Mutating a nanobody against elongation factor 1-beta

The target was elongation factor 1-beta from Candidatus Marsarchaeota.

Target sequence: MAKGKVVVVAKIYPKDINTDRNMILQLLSLKLNGIAEIKKVEEEPIAFGLVALKLHMVLPEDTEGGTDVIENAASSIELISNVEITHVYRL

Starting nanobody, numbered sequentially rather than by an antibody scheme: QLQLVESGGGLVQAGGSLRLSCTASGSTYAMGWFRQGPGKEREFVAYILINRGLTYYADSVKGRFTISRDNAKNTLYLQMNSLKSEDTAVYYCAANSLLSPSTEVWGKGTRVTVSS

The two are predicted to dock like this:
């Protein structure tokens, strides 16, 4: 009857140190519209001025392809060098 | 304490090549090269995230410089090709320690002079 939700935590690595992280957020939000809701955004300093985005996203547990929808959306954004799914858990 | 020892700087003609080396005394998770030219602020050149193997380059050096690491020797390299006069600078090796990740450690620098 009621469908469960999952939280997916992903770390987004920008293309380089000068990449506009707000632009990444805007593009990713557009790509994920109707698919996943970004609930929390954190900035994680990595090294020497590179800052990754740590996103907490909510999507239906039965989403076809699981976390692939997030990875595919991120792969379509040229400003992103890598995406890492770090956690997945149920609400 | 993590220490970095640099070598390989010198005088080179424009269009030439040099390879810089930096040996770390301990475990690192990120290492890189920065430079400071005459009258300029220190600027990023290249770095590597060791556990992920990801490399990053400043736009001004992409396609000409290659950063690499020899894990067995705990040594970072910067291969500099097609050198230009604007590459003249003191080049600094820098690293973040696994034991003190918030602390950046810097080498003393090695001077590179590119003559035309």
């Amino acid at each position: 009857m009621a469908k469960g939700k999952v939280v997916v935590v992903a770390k987004i690595y920008p293309k380089d140190i000068n990449t506009d992280r707000n632009m990444i957020l805007q593009l990713l939000s557009l790509k994920l519209n109707g698919i996943a809701e970004i609930k929390k955004v954190e900035e994680e300093p990595i090294a020497f001025g590179l800052v990754a985005l740590k996103l907490h996203m909510v999507l239906p547990e039965d989403t076809e392809g699981g976390t692939d929808v997030i990875e595919n959306a991120a792969s379509s954004i040229e400003l992103i060098s890598n995406v890492e799914i770090t956690h997945v858990y149920r609400l | 304490q993590l220490q970095l020892v640099e070598s390989g700087g010198g005088l080179v003609q424009a269009g030439g090549s040099l390879r810089l080396s930096c040996t770390a005394s301990g475990s690192t998770y990120a290492m890189g090269w920065f430079r400071q030219g005459p009258g300029k602020e220190r600027e990023f050149v290249a770095y590597i995230l060791i556990n992920r193997g990801l490399t990053y380059y400043a736009d001004s050096v992409k396609g000409r410089f290659t950063i690499s690491r020899d894990n067995a020797k705990n040594t970072l390299y910067l291969q500099m090709n097609s050198l230009k006069s604007e590459d003249t600078a003191v080049y600094y090796c820098a690293a973040n320690s696994l034991l003190s990740p918030s602390t950046e450690v810097w080498g003393k620098g090695t001077r590179v002079t590119v003559s035309s």

All structures and outcomes described here were predicted computationally, and none was tested by experiment.

1. The first candidate carried Thr103→Val and Glu104→Arg, and its predicted affinity decreased relative to the starting nanobody, which served as the reference. The mutations removed a hydroxyl group and reversed a charge in the binder's third hypervariable loop (CDR3). Neither protein could be placed reliably on the target, so no contact explained the decline.

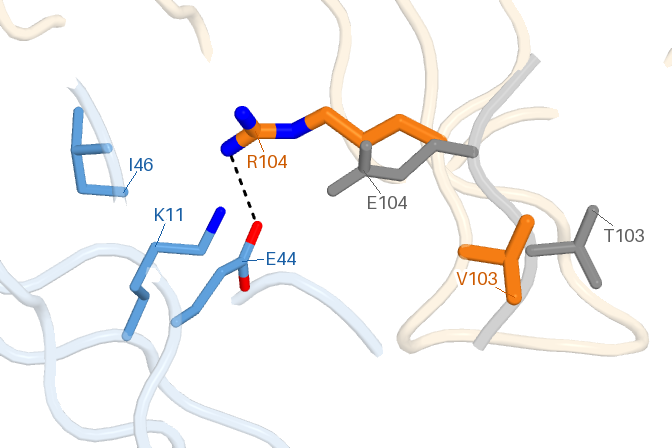
Binder mutations Thr103→Val and Glu104→Arg are shown near target Lys11, Glu44 and Ile46, with the old binder laid onto the new pose, old side chains in gray, new ones in orange and target residues in blue. The close-ups each come from a single predicted structure, whose polar contacts are dashed; the text follows the consensus of the predictions, so the two can differ.

2. Applied to the reference, Ala30→Tyr, Tyr47→Val and Tyr56→Leu were predicted to disfavor binding. An aromatic ring was added in CDR1, while those on either side of CDR2 gave way to aliphatic groups. The binding mode remained uncertain, leaving the cause unknown.

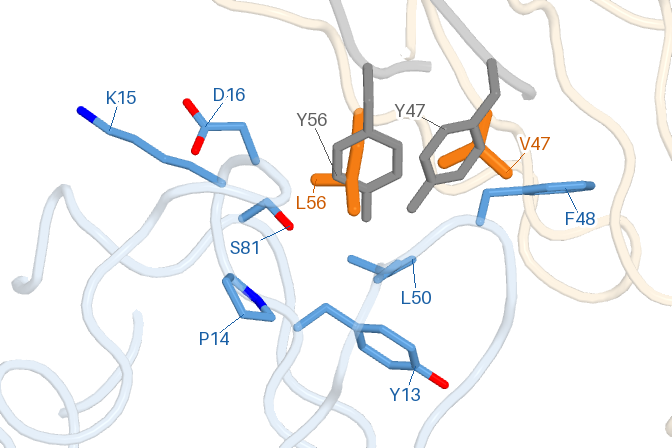
Binder mutations Tyr56→Leu and Tyr47→Val are shown with target Tyr13 through Asp16, Phe48, Leu50 and Ser81.

3. Under Arg52→Leu and Leu54→Gln, modelled binding was impaired. Within CDR2, one site lost its positive charge and became hydrophobic, and the other became polar. Without a dependable complex, neither change could be tied to the result.

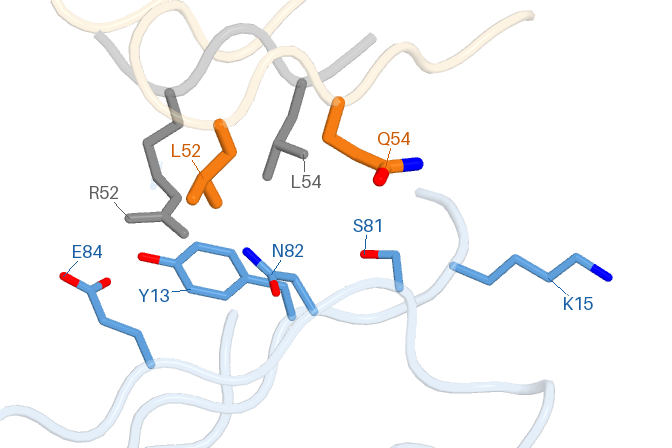
Binder mutations Arg52→Leu and Leu54→Gln are shown with target Tyr13, Lys15, Ser81, Asn82 and Glu84.

4. For the candidate with Tyr56→Phe, Ala94→Lys and Asn96→Ser, computed affinity decreased. It lacked the hydroxyl at binder position 56 and had a new positive charge and a shorter polar side chain near the start of CDR3. Its position on the target was too uncertain to interpret.

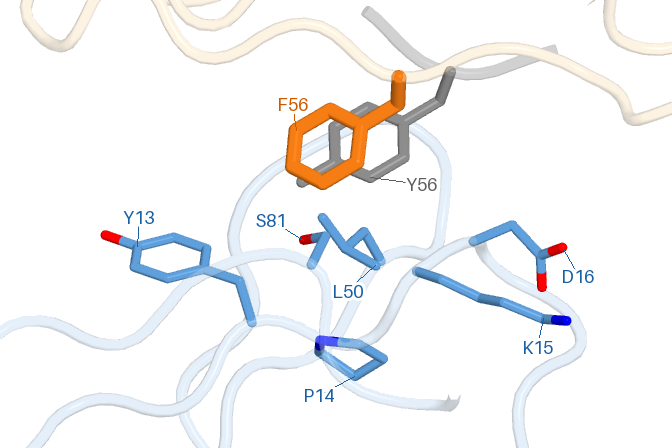
Binder mutation Tyr56→Phe is shown with target Tyr13 through Asp16, Leu50 and Ser81.

5. Introduced together, Tyr47→Val, Ala94→Met and Glu104→Ile disfavored binding in the prediction. All three new side chains were hydrophobic, but such groups generally help only when they meet a complementary surface, and no well-defined interface emerged.

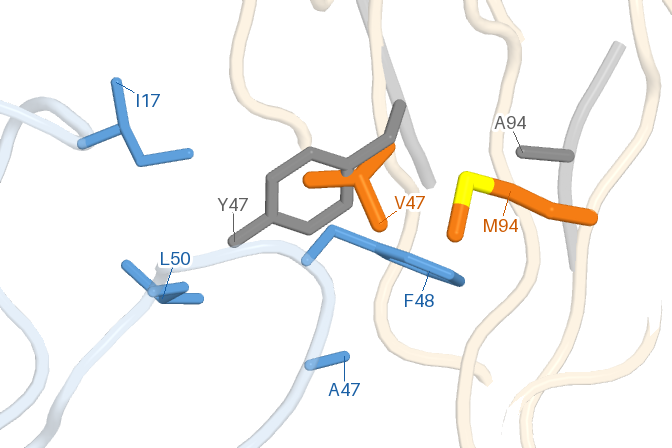
Binder mutations Tyr47→Val and Ala94→Met are shown with target Ile17, Ala47, Phe48 and Leu50.

6. With Ala95→Lys, Asn96→Lys and Glu104→Arg, predicted binding was impaired. CDR3 became considerably more positive without settling against the target, so there were no trustworthy contacts to examine. The starting nanobody remained the reference.

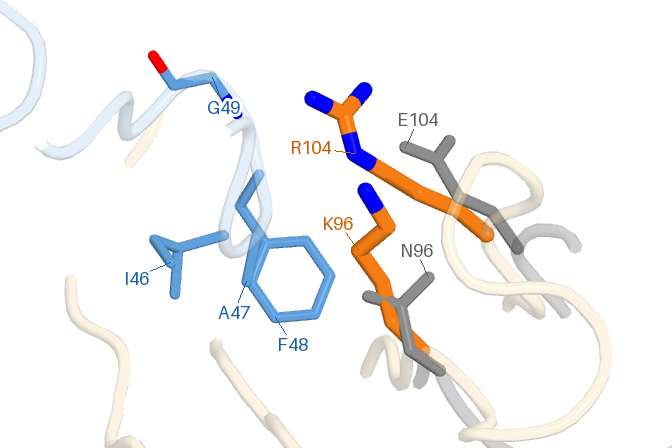
Binder mutations Asn96→Lys and Glu104→Arg are shown with target Ile46 through Gly49.

7. For the candidate with Asn51→Arg, Arg52→Leu and Asn96→Glu, predicted affinity increased. Where the reference had no settled orientation, this binder made a defined interface. In CDR2, Arg51 formed a salt bridge with target Glu84, and Leu52 lay against target Tyr13, both partners belonging to strands. In CDR3, Glu96 rested against target Ala47 and Phe48 and hydrogen-bonded to the backbone of the latter. Charge pairing, nonpolar contact and a backbone bond plausibly worked together to anchor the two loops. No single mutation could be credited, and Leu52 had already appeared in candidate 3 without a net gain. This candidate became the reference.

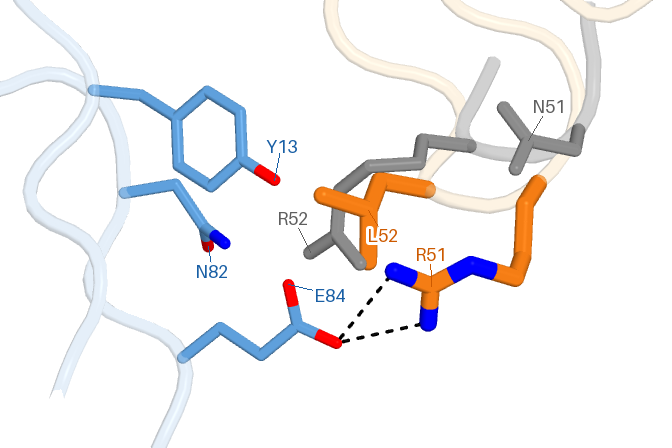
Binder mutations Arg52→Leu and Asn51→Arg are shown with target Tyr13, Asn82 and Glu84.

8. Applied to the new reference, Tyr29→Glu and Glu104→Arg were predicted to favor binding. Binder Tyr29 had hydrogen-bonded to the backbone of target Ile46, whereas Glu29 found no lasting partner. Binder Arg104 leaned on target Phe48, as the glutamate had, and binder Tyr47 lost contact with target Leu50. A guanidinium group generally suits an aromatic face better than a carboxylate does, but the contacts alone did not explain the gain. Arg104 had also occurred in candidates 1 and 6, so any benefit presumably depended on the surrounding sequence. Both mutations were carried forward.

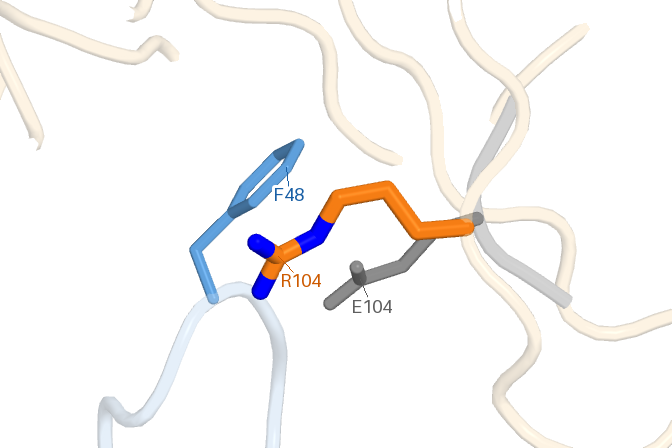
Binder mutation Glu104→Arg is shown with target Phe48.

9. Under Tyr47→Met, Tyr56→Asp and Glu96→Val, modelled binding was severely impaired. In the reference, binder Tyr56 lay against target Lys15, Asp16 and Leu50 and hydrogen-bonded to target Ser81 and the backbone of target Pro14. Binder Tyr47 touched target Ile17 and Phe48, and binder Glu96 held the Phe48 backbone. After mutation, no reliable complex remained. Aspartate probably could not span the tyrosine's site and may have been repelled by target Asp16, although the other mutations could also have contributed.

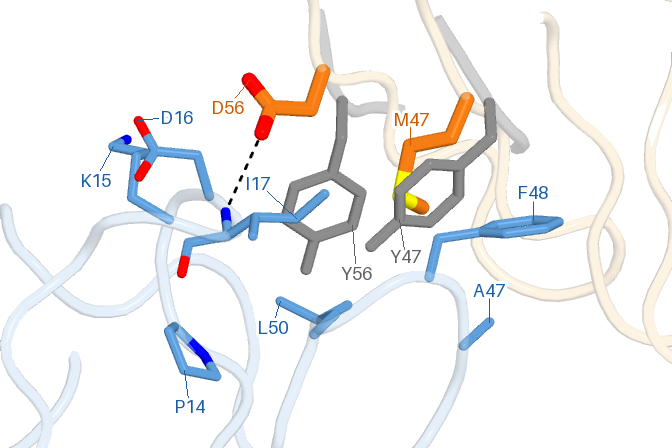
Binder mutations Tyr56→Asp and Tyr47→Met are shown with target Pro14 through Ile17, Ala47, Phe48 and Leu50.

10. The computed affinity of the candidate with Ala30→Phe, Arg51→Asn and Leu52→Asp decreased sharply. The original binder residues had met target Phe48, Glu84 and Tyr13, respectively, and the candidate had no defined binding mode. Asparagine could not keep the salt bridge, though it removed a positive charge that had been close to target Lys11. Aspartate was a poor chemical match for the Tyr13 ring, and phenylalanine may have crowded Phe48. These possible causes could not be separated.

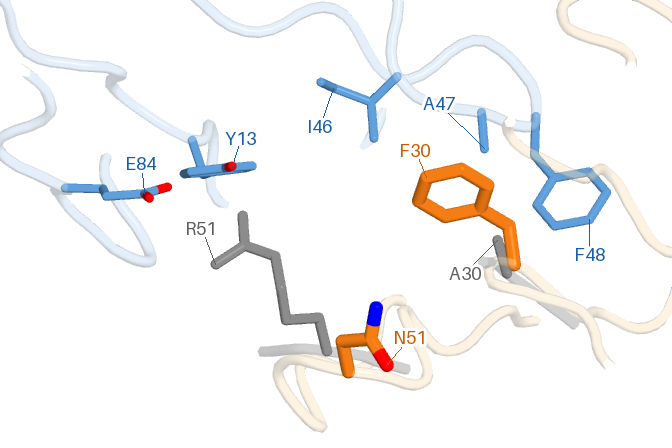
Binder mutations Ala30→Phe and Arg51→Asn are shown with target Tyr13, Ile46 through Phe48, and Glu84.

11. Made in the reference, Tyr56→Asn, Ala94→Gly and Arg104→Ser strongly disfavored predicted binding. Each shortened an interface residue: binder Tyr56 had lain along target Pro14 to Asp16, while binder Ala94 and Arg104 had both touched target Phe48. The candidate could no longer be positioned with confidence, perhaps because both patches lost support at once.

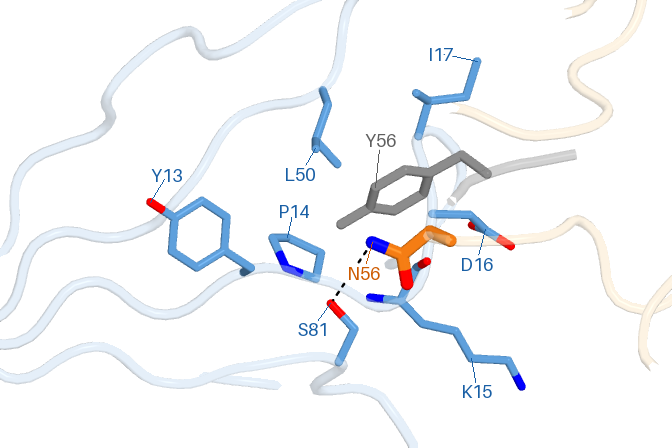
Binder mutation Tyr56→Asn is shown with target Tyr13 through Ile17, Leu50 and Ser81.

12. With Tyr47→Val, Tyr56→Met and Arg104→Trp, expected binding was greatly impaired. Binder residues 47 and 104 had both bordered target Phe48, but the new complex was too uncertain to show how their replacements fitted. Methionine kept some nonpolar bulk at binder position 56 without the ring or hydroxyl. Every replacement of Tyr56 so far had accompanied a decline, suggesting that tyrosine itself mattered, although it had never been changed alone.

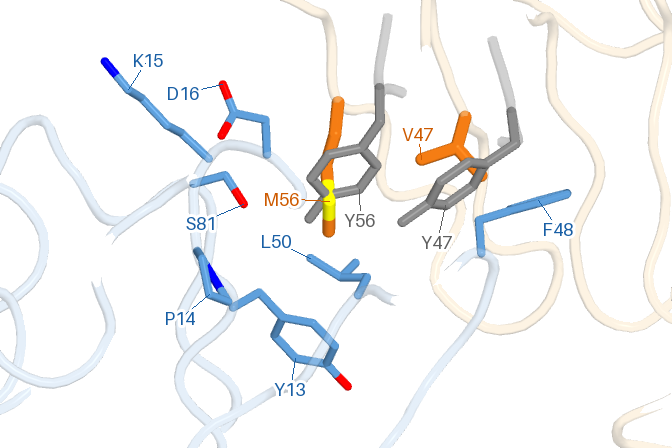
Binder mutations Tyr56→Met and Tyr47→Val are shown with target Tyr13 through Asp16, Phe48, Leu50 and Ser81.

13. For the candidate with Glu29→His, Glu96→Asn and Ser100→Tyr, predicted affinity fell steeply. Binder His29 gained a hydrogen bond to the backbone of target Ile46, and binder Tyr47 again reached target Leu50. Binder position 100 had no persistent contact before or after. Binder Asn96, however, only grazed target Phe48, giving up the backbone bond and the close fit that glutamate had made with target Ala47 and Phe48. That loss was the likeliest cause and apparently outweighed the recovered contacts. Candidate 8 remained the reference.

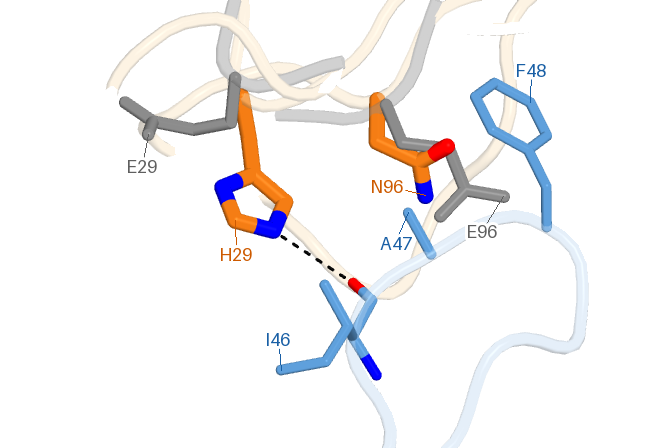
Binder mutations Glu96→Asn and Glu29→His are shown with target Ile46, Ala47 and Phe48.

14. Applied to the reference, Tyr47→Ala, Ile50→Val and Leu98→Ala were predicted to favor binding strongly. Binder Ala47 still touched target Phe48 but, unlike the tyrosine, did not reach target Ile17. Binder Tyr56 now met Ile17, and binder Leu49 gained contact with target Leu50. Removing a bulky framework ring may have let these neighbors fit more closely. Valine and methionine at position 47 had appeared only in poorer candidates, but both are larger than alanine and came with different mutations. Binder positions 50 and 98 had no stable target contact in either form, though indirect effects could not be excluded. All three mutations entered the reference.

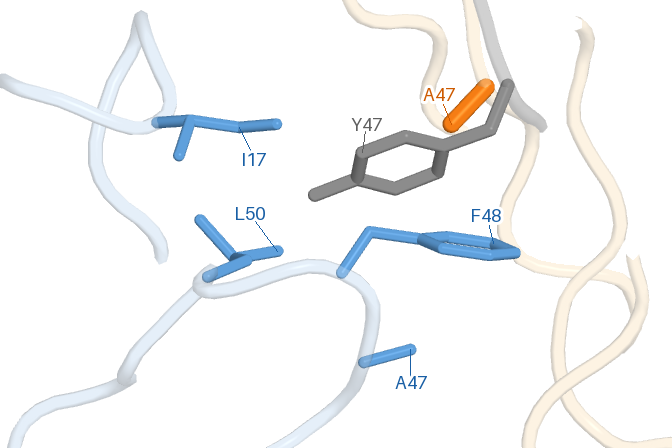
Binder mutation Tyr47→Ala is shown with target Ile17, Ala47, Phe48 and Leu50.

15. Under Gly32→Ile, Leu54→Ile and Ser97→Met, computed binding was severely impaired. Binder Gly32 had scarcely reached target Phe48, whereas Ile32 pressed against it. Phe48 gained binder Phe44 and Leu49 as neighbors but lost binder Ala30 and Phe34, and Leu49 parted from target Ile46. Binder Ile54 kept the leucine's contacts with target Tyr13 and Asn82, and binder position 97 stayed unengaged. The added bulk at position 32 had probably shifted Phe48 out of a better arrangement.

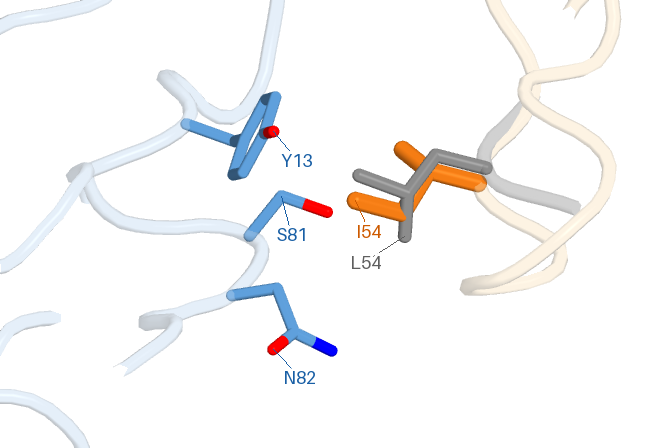
Binder mutation Leu54→Ile is shown with target Tyr13, Ser81 and Asn82.

16. The modelled affinity of the candidate with Gly32→Tyr, Ala95→Met and Ser97→Leu decreased greatly from that of the reference. Binder Tyr32 lay against target Ala47 and Phe48 and hydrogen-bonded to the Phe48 backbone. Binder Phe44 also reached Phe48, and binder Asp59 formed a hydrogen bond with target Asn18. In exchange, binder Ala30 and Ala47 lost Phe48, and binder Leu49 lost target Leu50. Binder Met95 lacked the alanine's faint contact with Phe48, and position 97 again had no regular partner. As in candidate 15, a large residue 32 seemed to create new contacts at the expense of a better fit, though neither candidate isolated its effect.

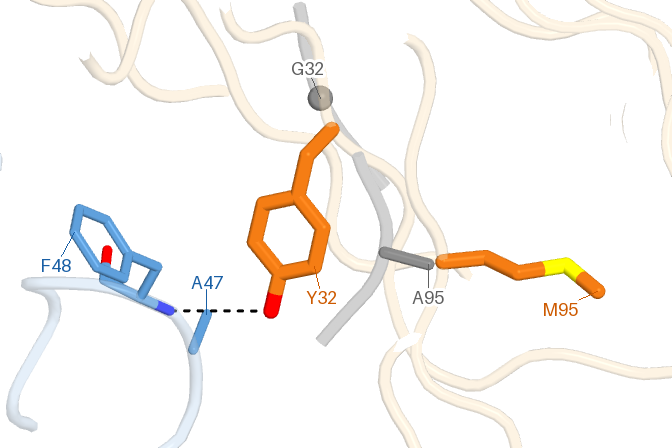
Binder mutations Gly32→Tyr and Ala95→Met are shown with target Ala47 and Phe48.

Candidate 14 was the best design overall, with a confidently modelled interface and far better predicted binding than the starting nanobody. It carried Tyr29→Glu, Tyr47→Ala, Ile50→Val, Asn51→Arg, Arg52→Leu, Asn96→Glu, Leu98→Ala and Glu104→Arg.

Final sequence: QLQLVESGGGLVQAGGSLRLSCTASGSTEAMGWFRQGPGKEREFVAAILVRLGLTYYADSVKGRFTISRDNAKNTLYLQMNSLKSEDTAVYYCAAESALSPSTRVWGKGTRVTVSS

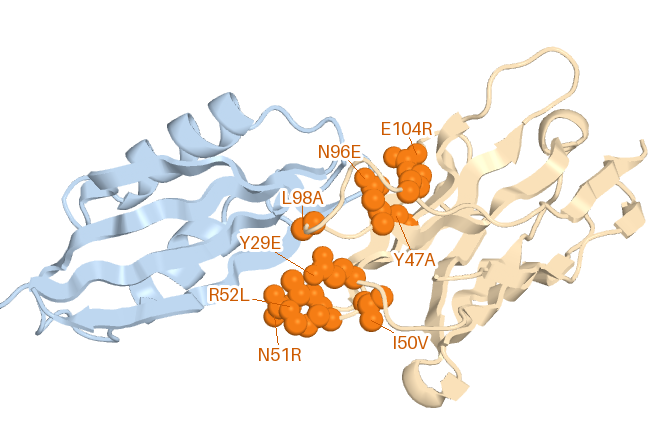
The whole final complex is shown with the target in pale blue, the binder in pale orange and the side chains that differ from the start as orange spheres.

Because mutations always came in groups, the preferences at individual positions were inferences. The predictions favored a binder that made room for Phe48 in the target's loop. The small binder residues Ala30, Ala47 and Ala94 surrounded it together with Phe34 and Arg104, while Gly32 left space and Glu96 bonded to its backbone. Nearby, nonpolar binder Leu49 covered target Tyr13, Ile46 and Leu50, and binder Phe44 met target Ile17.

Along target Pro14 to Ile17 and Ser81, the predictions favored tyrosine at binder position 56, which offered both a flat ring and hydrogen bonding, with binder Lys62 pairing with target Asp16. On the target's strands, they favored a positive Arg51 opposite target Glu84, despite nearby target Lys11, and hydrophobic binder Leu52 and Leu54 against target Tyr13. They disfavored combinations that replaced binder Tyr56 or Glu96, removed the charge at 51 while making 52 acidic, or put bulky side chains at positions 30 or 32 beside target Phe48.